The target was an NFACT RNA-binding domain-containing protein from a viral metagenome, possibly a single domain of it. The binder was a nanobody that lay across a site made of loops and neighboring strands. Both chains are numbered sequentially, without an antibody numbering scheme.

Target sequence: MKKIPRYIESLKSDVIFEVGENAEENFQIIDHSVFTPDDLWFHVQGFSSCHVIAKIHGMELTKKQIHQVVTQGCMLAKQYSRYSYMVNLVVIYTKIKNIKKTDIVGRVYSKEVKSRIL

Starting nanobody: QVQLQESGGGLVQPGGSLRLSCSASGSLSSMKVVGWYRQALGKQRELVANIFSNGITYYIDSVKGRFTISRDNAKNMVYLQMNSLKPEDTAVYFCNAERIYNDPGSDGDDYWGQGTQVTVSS

Predicted complex (target, then binder):
């Protein structure tokens, strides 16, 4: 599990991102976020890739600050993916509360997802 | 569920050629991307080449122009033609395939072979 600080200019502070390095860690991110339902979760759409979570639960962020956090989370999800060389890679994100695990590792139900094309 | 098996590795002189093959025990046509990775002794596994279901290919710079990836969906085979081999190409080569699922948040199914050794030595 990597913990990566990213400076958010409009906040004048770092936001911590967690990056799962394998399927077990990706599922641990979902488990540990049960008490932080408003953290943002990021994933490369459809591919097996890391899960990224922005640890923002409990923070009162402006729209501009959220936009900057999302930019950093999407960049991290692409950077740590096996497909970082692709143009137009789609990264999805949502609040972690919108992600539910299934009985199959790597399979989730997701809702209210938004996307960025990088 | 899907098993991948590499073959075609071996010992070759610099400037020589090898053709790696990867057989899949299931339908290769259902895979969004198929590729070859390699791992040299004491190094991390690195991408060599990918071929996507739409036919688009990607190669790392160090193999571009020397290696060609192809797939034969009817035979469930993936190939890596390696020409003008160099000592730095020495590694275990792994076949990889990934199937994607309808739910955008889910990981795909990720399949790996056990690897085949390629040794380029004068």
């Amino acid at each position: 599990m990597k913990k990566i600080p990213r400076y958010i200019e409009s906040l004048k502070s770092d936001v911590i991102f967690e990056v799962g390095e394998n399927a077990e860690e990706n599922f641990q991110i979902i488990d540990h976020s049960v008490f932080t339902p408003d953290d943002l979760w990021f994933h490369v759409q459809g591919f097996s890739s890391c899960h990224v979570i922005a640890k923002i639960h409990g923070m009162e962020l402006t729209k501009k600050q959220i936009h900057q956090v999302v930019t950093q989370g999407c960049m991290l999800a692409k950077q740590y993916s096996r497909y970082s060389y692709m143009v137009n890679l789609v990264v999805i994100y949502t609040k972690i509360k919108n992600i539910k695990k299934t009985d199959i590792v790597g399979r989730v139900y997701s809702k209210e997802v938004k996307s960025r094309i990088l | 569920q899907v098993q991948l098996q590499e073959s075609g590795g071996g010992l070759v002189q610099p400037g020589g050629s090898l053709r790696l093959s990867c057989s899949a025990s299931g339908s290769l046509s259902s895979m969004k991307v198929v590729g070859w990775y390699r791992q040299a002794l004491g190094k991390q596994r690195e991408l060599v080449a990918n071929i996507f279901s739409n036919g688009i290919t990607y190669y790392i710079d160090s193999v571009k122009g020397r290696f060609t990836i192809s797939r034969d969906n009817a035979k469930n085979m993936v190939y890596l033609q390696m020409n003008s081999l160099k000592p730095e190409d020495t590694a275990v080569y792994f076949c990889n395939a990934e199937r994607i699922y309808n739910d955008p948040g889910s990981d795909g199914d990720d399949y790996w072979g056990q690897g085949t050794q390629v040794t380029v030595s004068s």

On one side of the site, the target's Phe47, Tyr83, Tyr85 and Met86 offered aromatic and nonpolar surface beside Arg82. On the other, the nanobody's CDR3 ran past the target's His43 to Ser48 and Gly106 to Ser110. All structures and binding effects described here were predicted by a model and are not experimental results.

The first step made two CDR3 changes, G105S and D109Y. Gly105 had hydrogen bonded through its backbone to the target's His43, and Asp109 had formed a salt bridge with the target's Arg107. The pair was predicted to be deleterious, so the starting design remained the running best. The variant could not be placed reliably. Tyrosine lacks the charge for that bridge, though serine may also have constrained the loop.

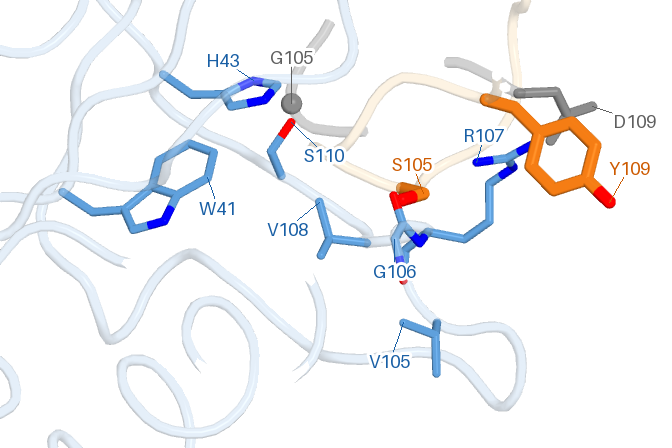
G105S and D109Y laid onto the earlier pose near the target's His43 and Arg107, with old side chains gray, new ones orange and target residues blue. In every panel, a dashed line is a polar contact in that particular model; the discussion ignores those that don't recur across predictions.

Next came I100V and D103Q in CDR3. Ile100 had rested against the target's Gly46 and Phe47, while Asp103 had hydrogen bonded to the target's Ser110. These changes were expected to enhance affinity and became the running best. Val100 kept isoleucine's partners, Gln103 only grazed the target's Val108, and the binder's Pro104 reached the target's Val113. The loop may have settled differently, but the contacts do not clearly explain the gain.

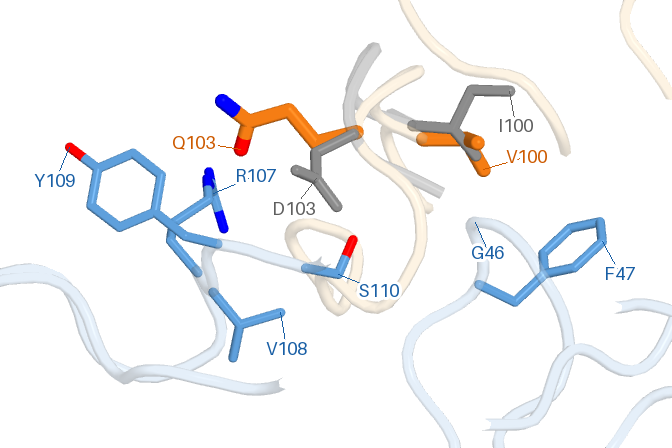
I100V and D103Q beside the target's Gly46, Phe47, Val108 and Ser110.

The third step paired F52W in CDR2 with Q103E. Phe52 had nestled among the target's Tyr83, Tyr85 and Met86, and Gln103 had made only its glancing contact. The prediction was strongly deleterious, and both changes were dropped. No dependable pose emerged. The larger ring or the added charge may have fitted poorly in this version of the nanobody.

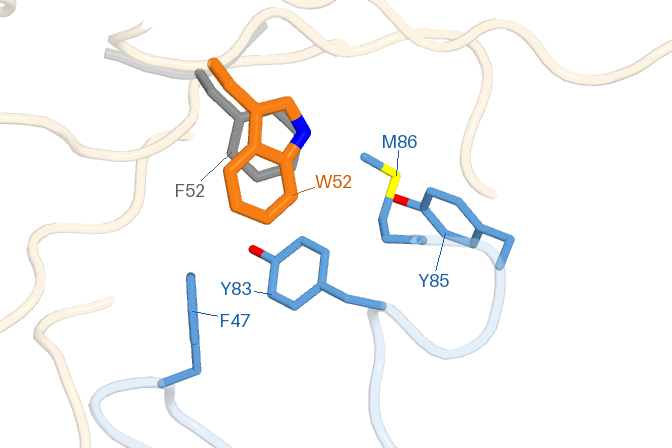
F52W among the target's Phe47, Tyr83, Tyr85 and Met86.

P104S and G105T then altered the middle of CDR3. In the running best, Pro104 had touched the target's Val113 and bonded through its backbone to Ser110, while Gly105 had brushed the target's Trp41, His43, Ile92 and Val108. The result was predicted to be neutral and was not kept. Ser104 retained a backbone bond, and Thr105 met the target's Arg107 and Tyr109. The binder's Ser106 shifted toward the target's Trp41 and His43, while its Asp107 lost the target's Gly106, so gains and losses probably balanced.

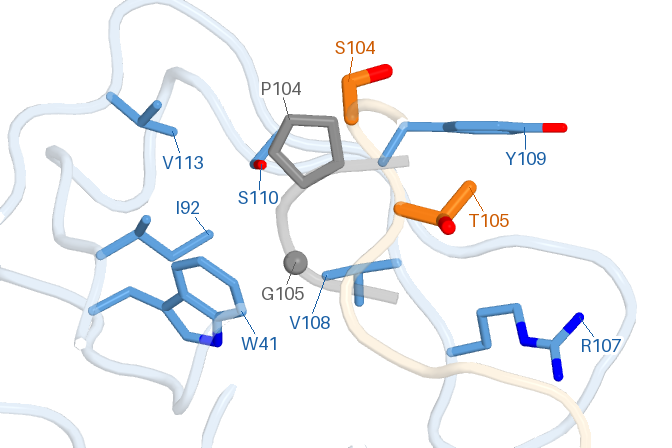
P104S and G105T near the target's Trp41, Arg107, Tyr109, Ser110 and Val113.

The fifth step combined Y58F in CDR2 with D107S in CDR3. Tyr58 had leaned on the target's Tyr85. Asp107 had hydrogen bonded to the target's His43, touched Ser48 and made backbone-mediated bonds to Gly106 and Arg107. This combination was expected to reduce affinity and was set aside. Its placement was uncertain. Phenylalanine preserves the ring, so shortening and neutralizing the well-connected aspartate seemed the likelier cause.

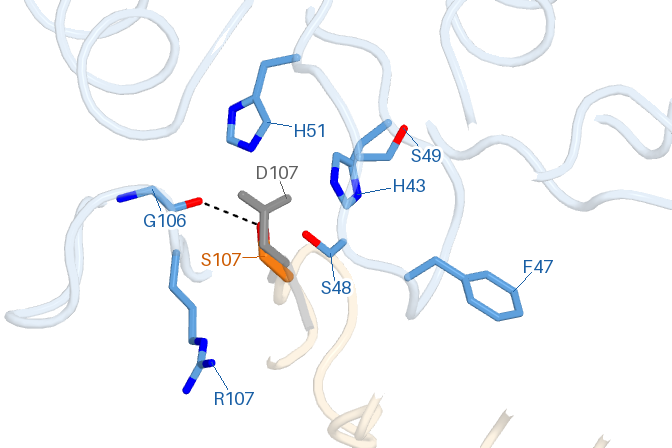
D107S beside the target's His43, Ser48, Gly106 and Arg107.

Y58N was tried next with S106D. The binder's Tyr58 had contacted the target's Tyr85, and its Ser106 had lain against the target's Arg107 while hydrogen bonding to the backbone of Val108. A large reduction in affinity was predicted, and the running best stood. The model found no convincing complex. Asparagine removes the aromatic face, and aspartate, unlike serine, cannot donate a side-chain hydrogen bond, so either could have been responsible.

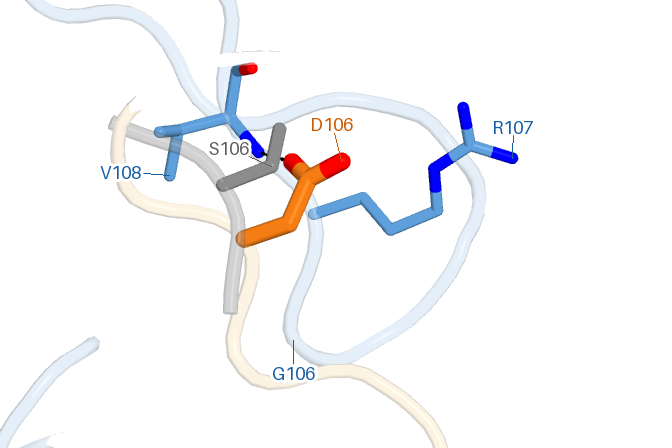
S106D next to the target's Gly106, Arg107 and Val108.

The seventh step spanned all three CDRs with K32Y, F52R, E98D and V100G. Lys32 and Val100 had both touched the target's Phe47, and Phe52 had sat by its Tyr83, Tyr85 and Met86. Glu98 had formed a salt bridge with the target's Arg82, bonded to Tyr83 and the Ser48 backbone, and also touched Phe47. The set was predicted to be highly deleterious and was discarded. With no reliable pose, blame could not be assigned, although a shorter acid and lost nonpolar surface were plausible costs.

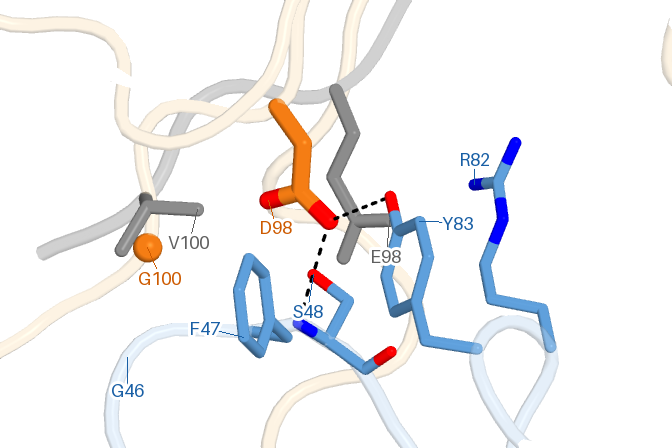
E98D and V100G near the target's Gly46, Phe47, Ser48, Arg82 and Tyr83.

The eighth step brought together N50S, F52W, V100P and Q103E. In CDR2, Asn50 had hydrogen bonded to the target's Tyr85, with Phe52 against that same ring. In CDR3, Val100 had covered the target's Gly46 and Phe47, and Gln103 had skimmed its Val108. The four were expected to enhance affinity greatly and formed the new running best.

Ser50 kept the bond to Tyr85. Trp52 retained phenylalanine's contacts, reached Phe47 and added a hydrogen bond to Tyr85, which its indole nitrogen allows. Pro100 kept valine's partners, and Glu103 restored bonding to the target's Ser110. The binder's Glu98 and Tyr101 also gained bonds to the target's Ser48 and Gly46, respectively. Since F52W and Q103E had fared badly as a pair, context evidently mattered: the smaller serine may have made room for tryptophan, or proline may have steadied CDR3.

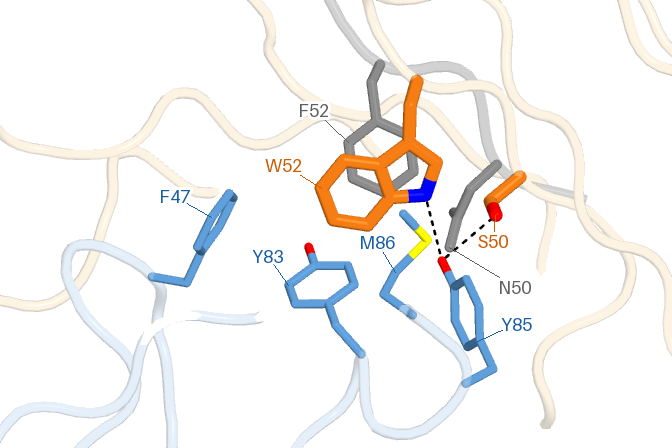
F52W and N50S against the target's Phe47, Tyr83, Tyr85 and Met86.

Y101Q and D107Y followed in CDR3. Tyr101 had lain against the target's Arg107 and shared a backbone bond with Gly46, while Asp107 had linked the target's His43, Ser48, Gly106 and Arg107. Predicted affinity fell sharply, and neither change was retained. The binding mode was unresolved. Tyrosine may have been too bulky for the aspartate's polar niche, and glutamine offered no ring for the arginine to lie on.

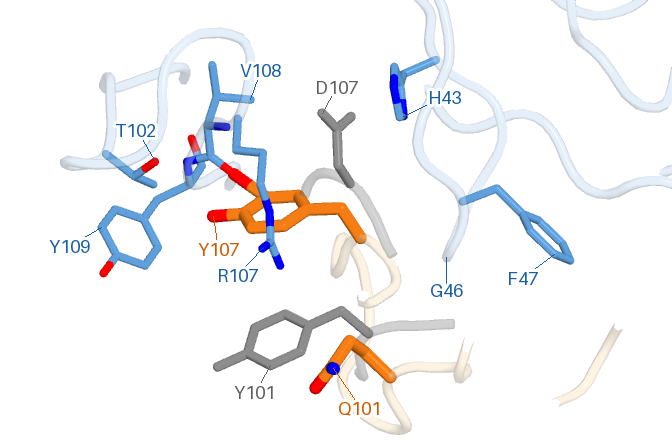
D107Y and Y101Q near the target's His43, Gly46, Phe47 and Arg107.

The tenth step tested E98Y with Y101D. Glu98 had engaged the target's Phe47, Ser48, Arg82 and Tyr83, and Tyr101 had contacted its Gly46 and Arg107. The changes were predicted to be strongly deleterious and were abandoned. No trustworthy pose was obtained. Removing the acid that faced Arg82 was a likely cost, and placing another near Arg107 did not rescue the design.

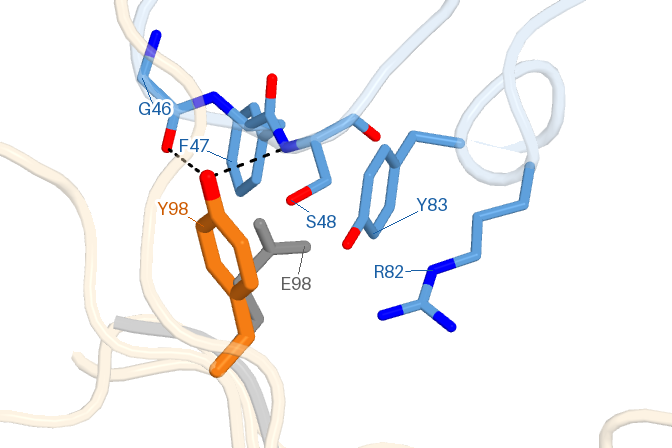
E98Y beside the target's Phe47, Ser48, Arg82 and Tyr83.

K32E, W52F, P100L and G105W made up the next step. Lys32, Trp52 and Pro100 had all bordered the target's Phe47, with Trp52 also bonded to Tyr85. Gly105 had lightly contacted the target's Trp41, His43, Ile92 and Val108. This variant was expected to reduce affinity greatly and was not adopted. It could not be positioned with confidence. Disturbed packing around Phe47 and crowding at the former glycine were both possible reasons.

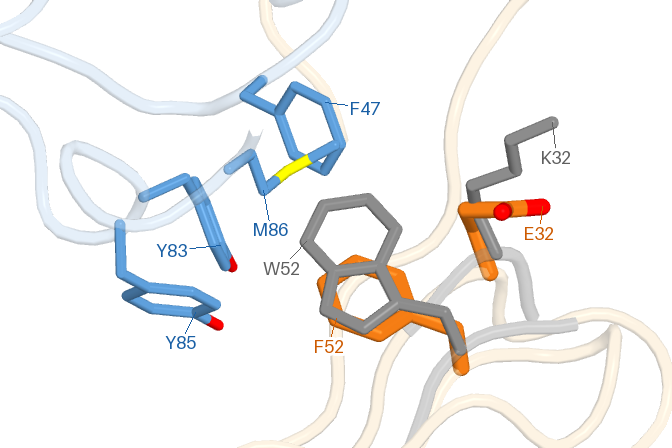
W52F and K32E near the target's Phe47, Tyr83, Tyr85 and Met86.

The twelfth step introduced V34A in CDR1 and I56T in CDR2, where neither original residue had been in steady contact with the target. The pair was predicted to be beneficial and was carried forward. The new residues made no lasting contact either, but the binder's Asn96 regained a hydrogen bond to the target's Arg82. Any benefit was probably indirect, perhaps through the way the loops were supported.

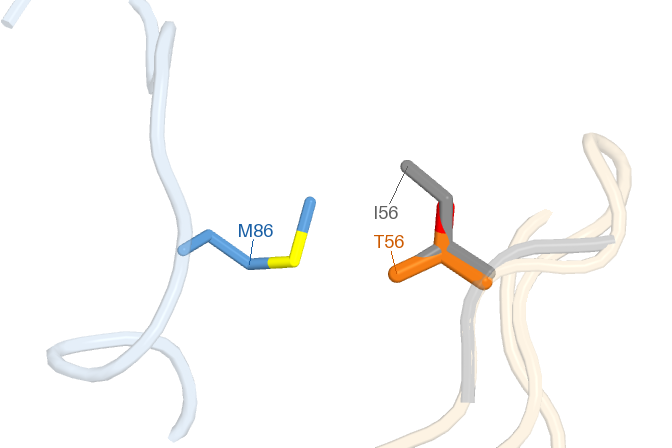
I56T, shown with the target's Met86.

W52F was then combined with E103G. Trp52 had contacted the target's Phe47, Tyr83, Tyr85 and Met86, while Glu103 had touched the target's Tyr109 and bonded to Ser110. A large loss of affinity was expected, so the running best was unchanged. Phe52 reached only Tyr85 and Met86, and Gly103 held nothing steadily. The binder's Pro104 also left the target's Gln45 and Gly46. A few new CDR3 contacts apparently could not offset weakening both sides of the interface.

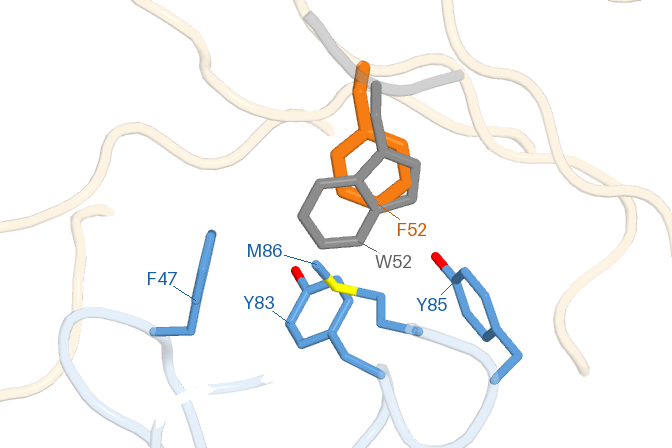
W52F with the target's Phe47, Tyr83, Tyr85 and Met86.

The fourteenth step applied G105F and D107F. The Gly105 backbone and Asp107 had both hydrogen bonded to the target's His43, and Asp107 had also met its Ser48 and Gly106. The prediction was markedly deleterious, and the pair was rejected. Phe105 lay on the target's Tyr109 and Phe107 on its Arg107, but neither bonded to His43, and the binder's Glu98, Tyr101 and Glu103 each lost contacts. The rings seemed to trade a fitted polar network for surface packing.

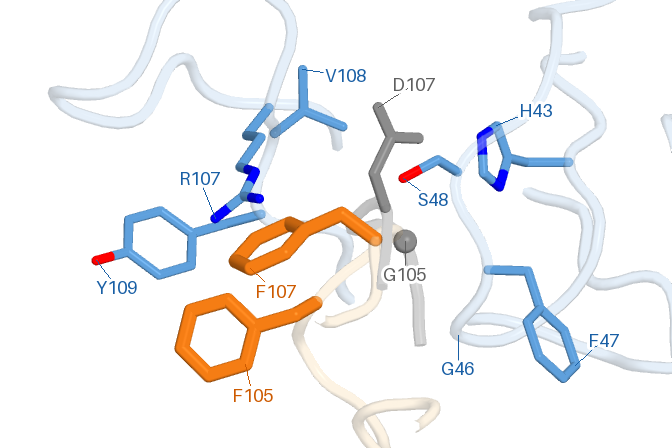
D107F and G105F near the target's His43, Ser48, Arg107 and Tyr109.

S50F and S106F replaced two serines. Ser50 had hydrogen bonded to the target's Tyr85, and Ser106 to the backbone of the target's Val108 while touching Arg107. Together they were expected to reduce affinity substantially and were not kept. The complex was poorly defined. Phenylalanine cannot supply either hydroxyl's bond and may have overfilled these spaces.

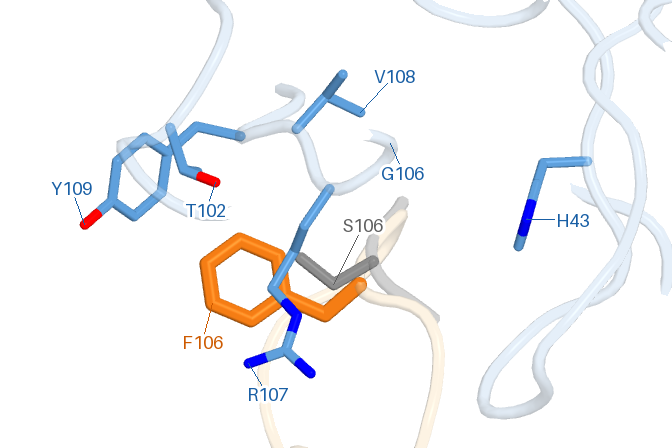
S106F near the target's His43, Gly106, Arg107 and Val108.

The sixteenth step made the conservative changes K32R and S106N. Lys32 had rested on the target's Phe47, and Ser106 had engaged its Arg107 and Val108. These were predicted to be deleterious, leaving the running best in place. Both new residues preserved those contacts. However, the binder's Glu103 lost its bonds to the target's Ser110, and its Pro104 moved from the target's Gln45 to Ser110, suggesting an unfavorable shift of the loop.

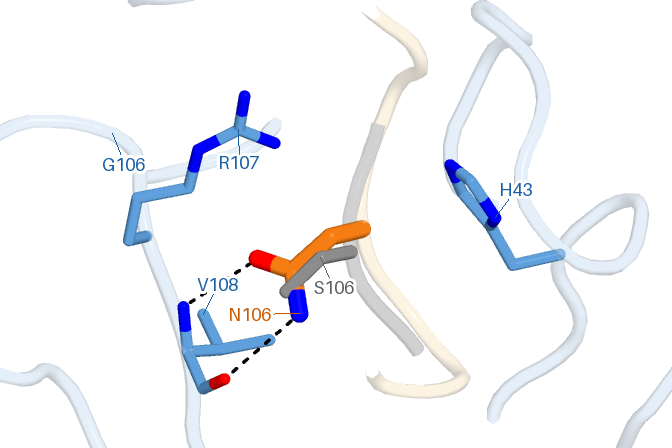
S106N beside the target's His43, Gly106, Arg107 and Val108.

Another step combined V33L in CDR1 with N96G, P100Y and E103L in CDR3. The old residues had contacted, in that order, the target's Tyr83, Arg82, Phe47 and the Tyr109 and Ser110 pair. The outcome was predicted to be severely deleterious, and all four were dropped. No credible pose resulted. Lost hydrogen-bonding side chains, added bulk or the loss of proline's rigidity could each have contributed.

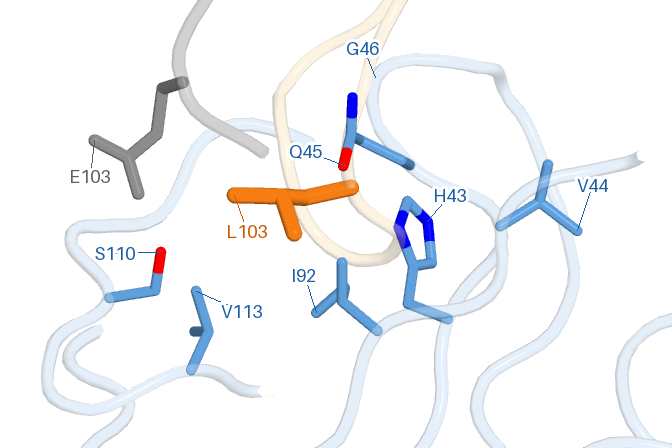
E103L laid onto the earlier pose near the target's Gln45, Ser110 and Val113.

P104T, G105M, S106N and D107N rewrote a continuous stretch of CDR3. Pro104 had contacted the target's Gln45 and Gly46, Gly105 its His43, Ser106 its Arg107 and Val108, and Asp107 its His43, Ser48 and Gly106. Affinity was expected to drop steeply, and the variant was passed over. Thr104 bonded to the target's Ser110, Met105 and Asn107 lay against its Arg107, and Asn106 made extensive bonds around its His43. Meanwhile, the binder's Tyr101 and Glu103 lost their bonds to the target's Gly46 and Ser110. Those losses may have mattered, but the contacts alone do not explain so large a decline.

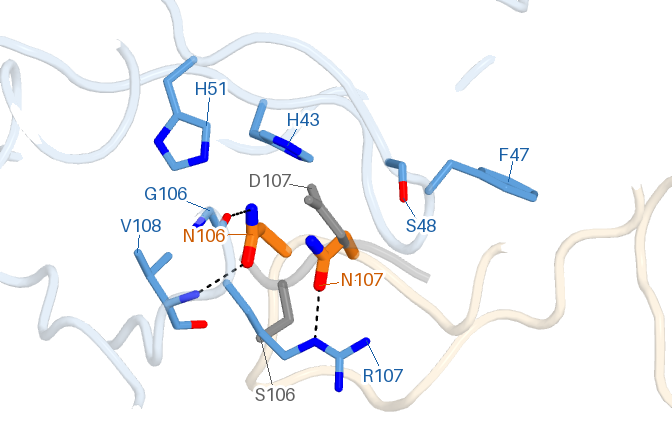
S106N and D107N among the target's His43, Phe47, Ser48, His51, Gly106, Arg107 and Val108.

The overall best design came from the twelfth step and differed from the start by V34A, N50S, F52W, I56T, I100P and D103E. It was predicted to bind far better than the starting nanobody, with a confidently modelled interface.

Final nanobody: QVQLQESGGGLVQPGGSLRLSCSASGSLSSMKVAGWYRQALGKQRELVASIWSNGTTYYIDSVKGRFTISRDNAKNMVYLQMNSLKPEDTAVYFCNAERPYNEPGSDGDDYWGQGTQVTVSS

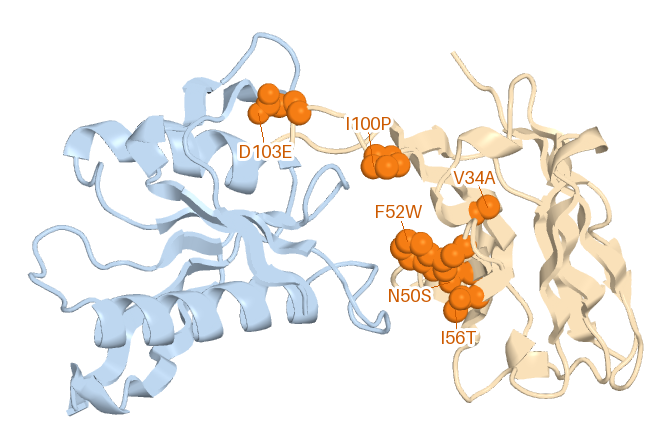
The whole final complex, with the target pale blue, the binder pale orange and side chains that differ from the start as orange spheres.

Against the target's Phe47, Tyr83, Tyr85 and Met86, the predictions favored a broad aromatic side chain that could also hydrogen bond. Trp52 served this role when accompanied by Ser50 and Pro100, with Lys32, Val33, Leu47 and Tyr58 completing the binder's packing. They also favored keeping acids opposite the target's arginines: Glu98 and Asp110 for Arg82, and Asp109 for Arg107. Along the target's His43 to Ser48 and Gly106 to Ser110, the preferred CDR3 offered the ring of Tyr101, the hydrogen bonding of Glu103, and a compact run of Pro104, Gly105, Ser106 and Asp107.

The predictions disfavored designs that put bulky residues at binder positions 105 to 107, replaced Glu98, Tyr101 or Asp107, or removed the ring at 52 or 58. Every step changed several residues, so these preferences describe combinations and do not establish the effect of any single change.